Scientist: What surface does the binder cover on this target, an HNH endonuclease signature motif containing protein from Tetrasphaera vanveenii?

The target sequence is: MRRGWLADALAAGRAVVDAPVRCHPATGAILDGAIAKGFTRATTRTVTGDQSDPRYRIPEPMARLVRFRDRQCRFPGCAISSRFCDLDHVIPWPDGPTSPANLIALCRRHHRLKQTPGWQVKIHPDLTVTWTDPVGRTHTSYPSDHLGLTDDWRSPPSADGTALGPGESADAGLSPLEAHLTHLLAA

The starting minibinder is: MSPHERERITEFLGSARQIARVGRMLIRTAERVGAPERVLRNARRQLRRIEAMDPDARVLLRIRVRQ

Colleague: It covers an exposed strand edge and a neighbouring helical patch rich in leucine. The binder's second strand pairs with the target from Arg14 to Cys23, while its first helix lies across target Leu10, Leu177, Leu181 and Leu185. Nothing here rests on binding measurements; every structure and effect is predicted.

Scientist: In the binder's first helix, Ile19 only grazes target Leu177. Would I19W strengthen the grip?

Colleague: No, predicted binding stays roughly where it was. The tryptophan rests against Leu177, but binder Leu26 shifts from target Leu181 to Leu185 and other contacts come and go, perhaps cancelling any gain.

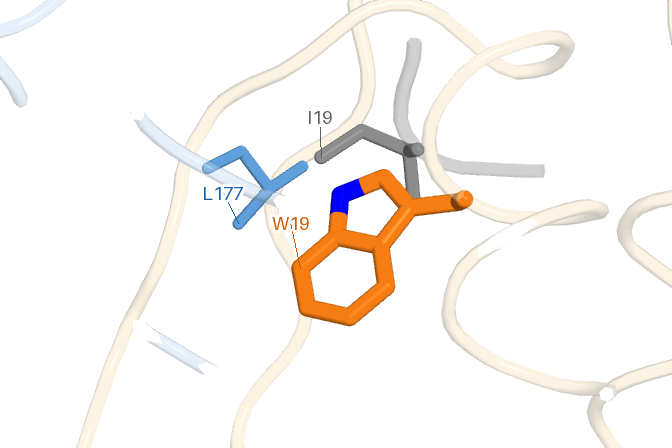
I19W beside target Leu177, with the old side chain gray, the new one orange and target residues blue. In every panel, a dashed line is a polar contact in that particular model; some don't hold up in repeat predictions, and the text doesn't count them.

Scientist: Binder Arg58, in the second strand, pairs with target Cys23, touches Pro25 and Leu149, and hydrogen-bonds to Pro25's backbone. Is R58H an upgrade or a downgrade?

Colleague: Neither; a sideways move in the predictions. Histidine loses Leu149 and the bond to Pro25 but keeps the strand pairing, which may matter more.

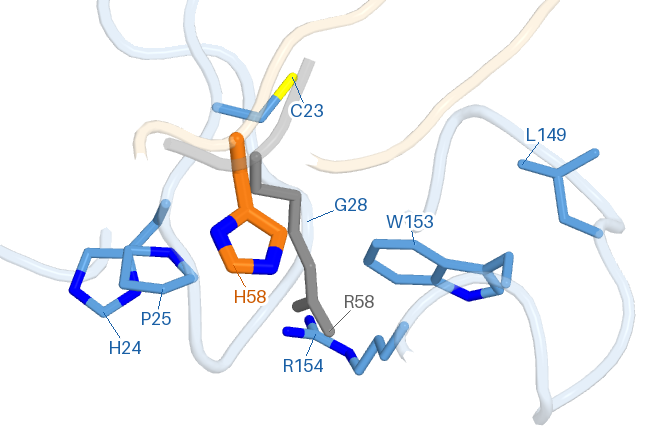
R58H near target Cys23, Pro25 and Leu149.

Scientist: Can I order R58M, replacing that same arginine, without worrying about losing binding?

Colleague: Yes, binding is predicted to hold steady. Methionine keeps the same contacts as histidine, so positive charge seems dispensable here.

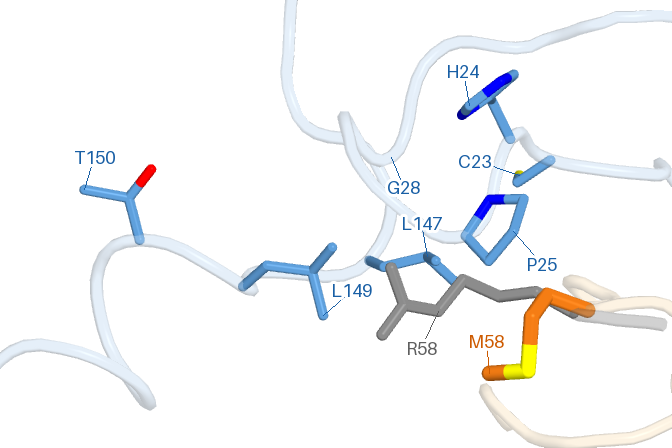
R58M near target Cys23, Pro25 and Leu149.

Scientist: Arg21, in the binder's first helix, forms a salt bridge with target Glu178. Does R21Y retain less affinity than the best design so far?

Colleague: No, its computed affinity is about the same. Tyrosine lies against target Pro166, Glu178 and Leu181, possibly making up for the lost charge pair.

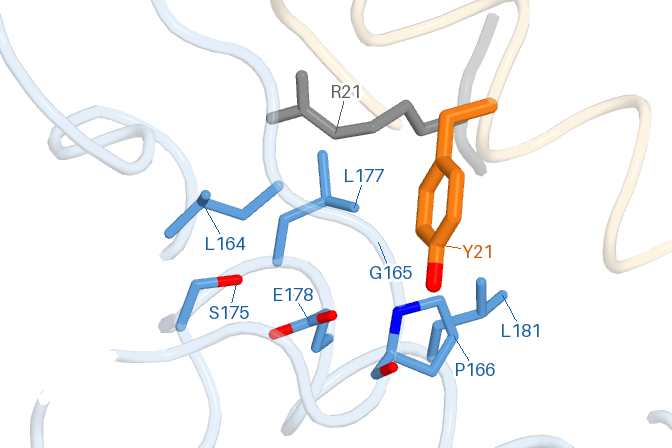
R21Y near target Pro166, Glu178 and Leu181.

Scientist: Val39, in the binder's second helix, sits against target Gly13. In deciding what to keep, should we expect V39A to bind worse?

Colleague: No, we expect about the same. Alanine makes no lasting contact, and binder Arg38 loses its hydrogen bond to Gly13, suggesting this corner contributes little.

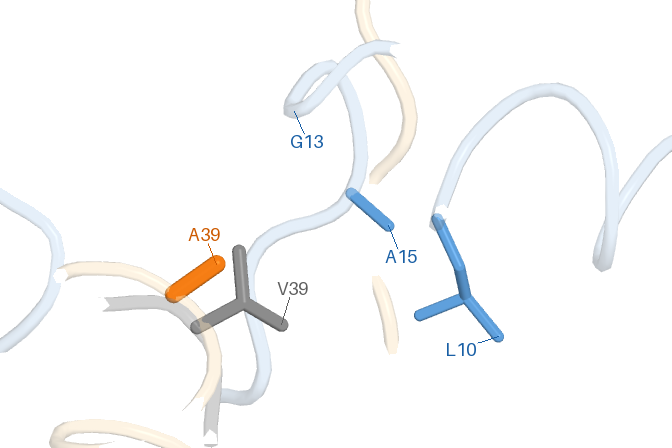
V39A near target Leu10, Gly13 and Ala15.

Scientist: Gln18, in the binder's first helix, hardly reaches target Leu177. Would Q18M tighten the hold?

Colleague: No, modelled binding barely moves. Methionine meets target Ser175 and Leu177, but may be too peripheral to bury much surface. The starting design remains the best design so far.

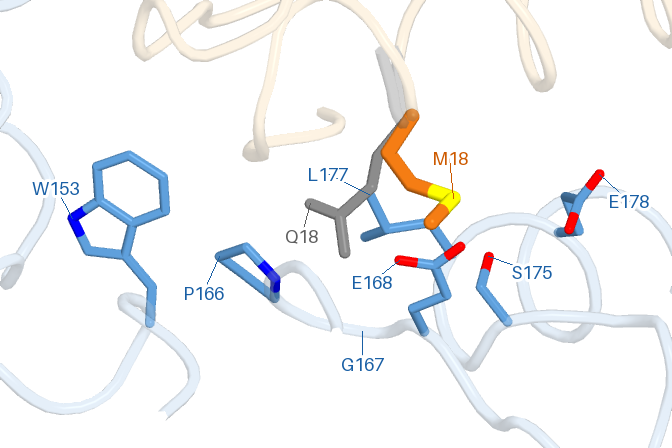
Q18M near target Ser175 and Leu177.

Scientist: Leu13, in the binder's first strand, leans on target Leu147 and Leu149. Is L13Q a step up or down?

Colleague: A predicted step up, and it becomes the best design so far. Glutamine gives up Leu149 but still touches Leu147 and hydrogen-bonds to its backbone. An amide can satisfy a loop's exposed polar groups as leucine cannot, which may explain the gain.

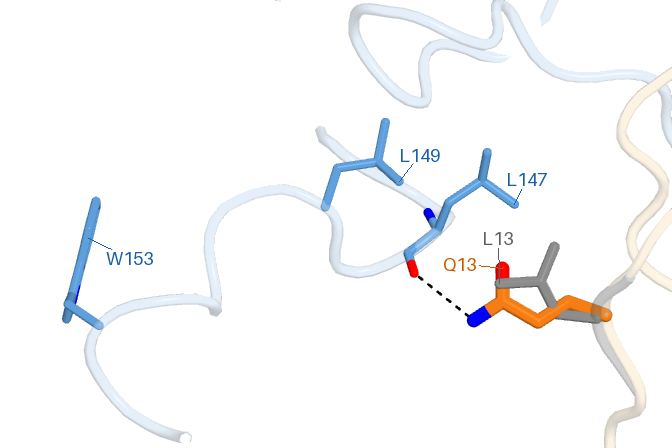
L13Q near target Leu147 and Leu149.

Scientist: With Gln13 in place, binder Leu61 in the second strand rests on target Val17. Can I order L61Q without sacrificing binding?

Colleague: Yes, predicted binding holds steady. Glutamine keeps Val17 and adds a hydrogen bond to target Asp18's backbone, perhaps only repaying the cost of burying a polar group.

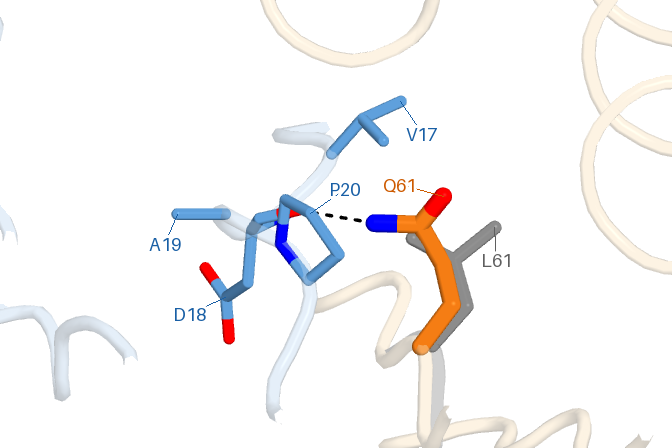
L61Q near target Val17 and Asp18.

Scientist: Along that strand, binder Arg64 pairs with target Val16 and forms a salt bridge with Asp18. Does R64Y retain less affinity?

Colleague: No, it is predicted to retain about as much. The pairing survives, and the ring contacts target Asp18, Ala36 and Gly38, plausibly replacing what the salt bridge supplied.

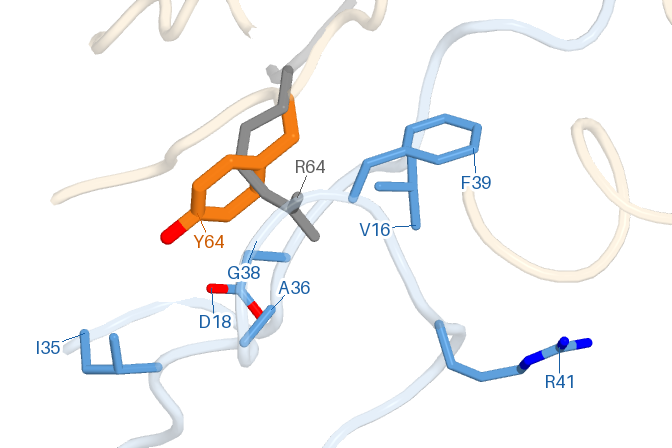
R64Y near target Val16, Asp18, Ala36 and Gly38.

Scientist: The binder's terminal Gln67 just brushes target Arg14. Should Q67D bind worse than the best design so far?

Colleague: No, about the same by computation. Aspartate forms a salt bridge with Arg14, but charge pairs at a chain end are often mobile and exposed to water, which may limit its value.

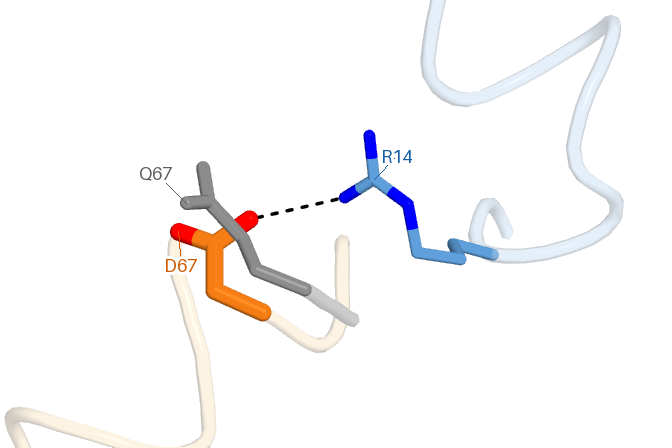
Q67D beside target Arg14.

Scientist: Back at binder Gln18, with its faint contact to target Leu177, would Q18E strengthen the grip?

Colleague: Yes, it strengthens predicted binding and joins L13Q in the best design so far. Glutamate still scarcely touches Leu177, and the only added contact is far away, between binder Val65 and target Arg14. The contacts don't explain this gain.

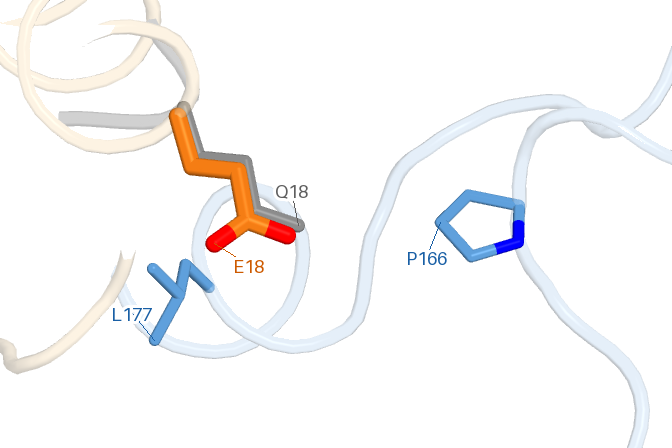
Q18E near target Pro166 and Leu177.

Scientist: Val65, in the binder's second strand, nestles among target Trp5, Ala9, Arg14 and Ala15. Is V65H an upgrade or a downgrade?

Colleague: Neither, according to the predictions. Histidine keeps Trp5 and Ala15 and exchanges the others for target Leu6, so the site seems able to accommodate a ring without rewarding it.

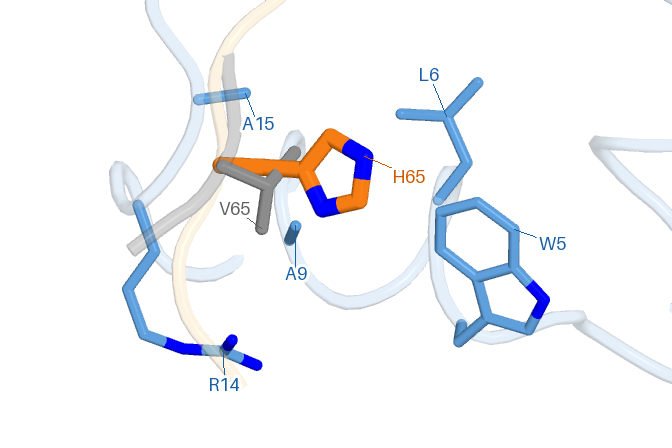
V65H among target Trp5, Leu6, Ala9, Arg14 and Ala15.

Scientist: Binder Arg58 now pairs with target Cys23 and touches Pro25 and Leu147. Is R58V safe to order?

Colleague: Yes, binding is expected to hold. Valine preserves all those contacts, so they apparently don't need a long side chain.

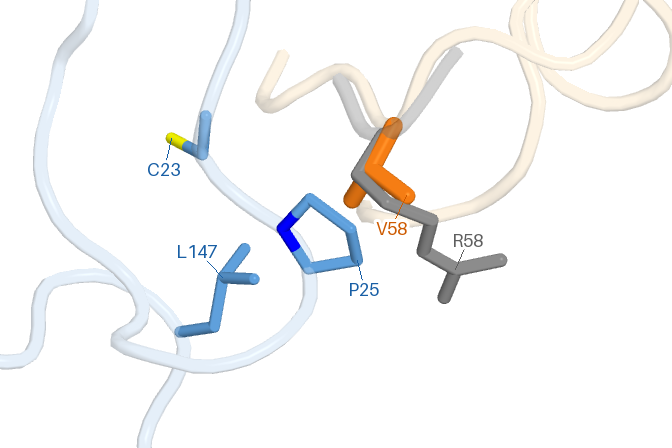
R58V near target Cys23, Pro25 and Leu147.

Scientist: Glu7, in the binder's first strand, skims target Gly38 and Phe39. Does E7F retain less affinity?

Colleague: No, modelled affinity is similar. The new ring settles against Phe39 while binder Phe12 loses target Leu177, possibly an even trade.

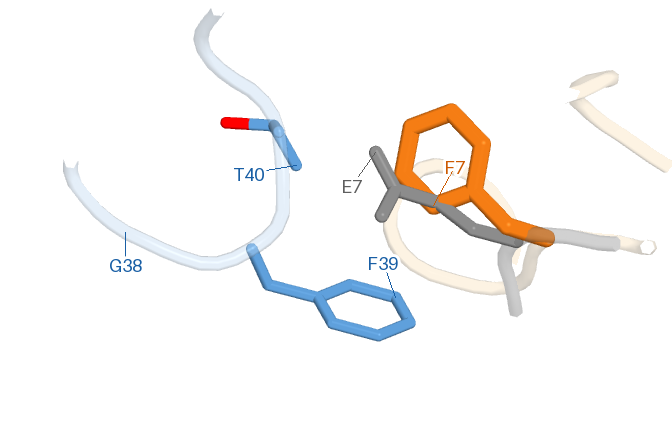
E7F near target Gly38, Phe39 and Thr40.

Scientist: Binder Arg21 currently lies against target Glu178. As we choose designs, should we expect R21Q to bind worse?

Colleague: No, predicted binding is about equal. Glutamine hardly reaches Glu178. Together with the tyrosine result, that suggests the interface depends little on this arginine.

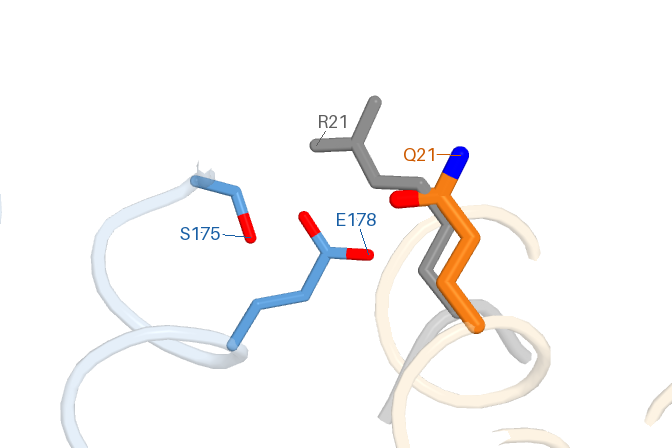
R21Q near target Ser175 and Glu178.

Scientist: Binder Arg58 still pairs with target Cys23 and touches Pro25 and Leu147. Would R58K strengthen the grip?

Colleague: Yes, predicted binding improves, and the edit is kept. Lysine makes the same contacts, so they offer no explanation. Nor does charge alone, since arginine is also positive and did about as well as histidine, methionine and valine.

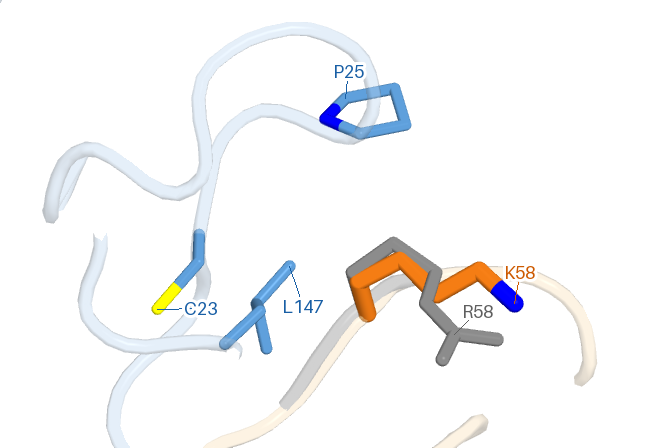
R58K near target Cys23, Pro25 and Leu147.

Scientist: Which design comes out best overall?

Colleague: The one carrying L13Q, Q18E and R58K. It is predicted to bind far better than the start, with a confidently modelled interface.

Its sequence is: MSPHERERITEFQGSAREIARVGRMLIRTAERVGAPERVLRNARRQLRRIEAMDPDAKVLLRIRVRQ

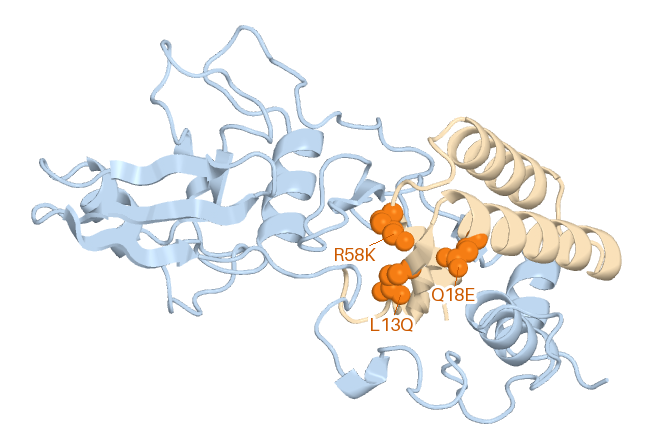
The final complex, with the target pale blue, the binder pale orange and the side chains changed by L13Q, Q18E and R58K as orange spheres.

Scientist: So what does this target want from a binder?

Colleague: The predictions favor a strand alongside a hydrophobic face. Binder Lys58, Leu60, Arg62, Arg64 and Arg66 make backbone hydrogen bonds with target Cys23, Val21, Asp18, Val16 and Arg14, respectively. Between them, nonpolar Val59, Leu61, Ile63 and Val65 cover target Pro20, Val17, Leu6 and Trp5, though 61 and 65 tolerate polar replacements. Binder Phe12, Val22, Met25, Leu26 and Thr29 cover the target helix from Leu177 to Leu185. These positions went unedited, so their preference for largely nonpolar side chains is inferred from contacts.

Around that core, the predictions favor glutamine at binder position 13, glutamate at 18 and lysine at 58. Only the glutamine has a plausible contact explanation, and its hydrogen bond varies between models, going to target Arg154 in the final one.

No edit was predicted to be clearly harmful, but proline in the pairing strand or charge buried against the leucines would be chemically risky. Above all, avoid assuming that a new contact means tighter predicted binding: aromatic rings at binder positions 7, 19, 21 and 64, methionine at 18 and a salt bridge at 67 all added contacts without a clear gain.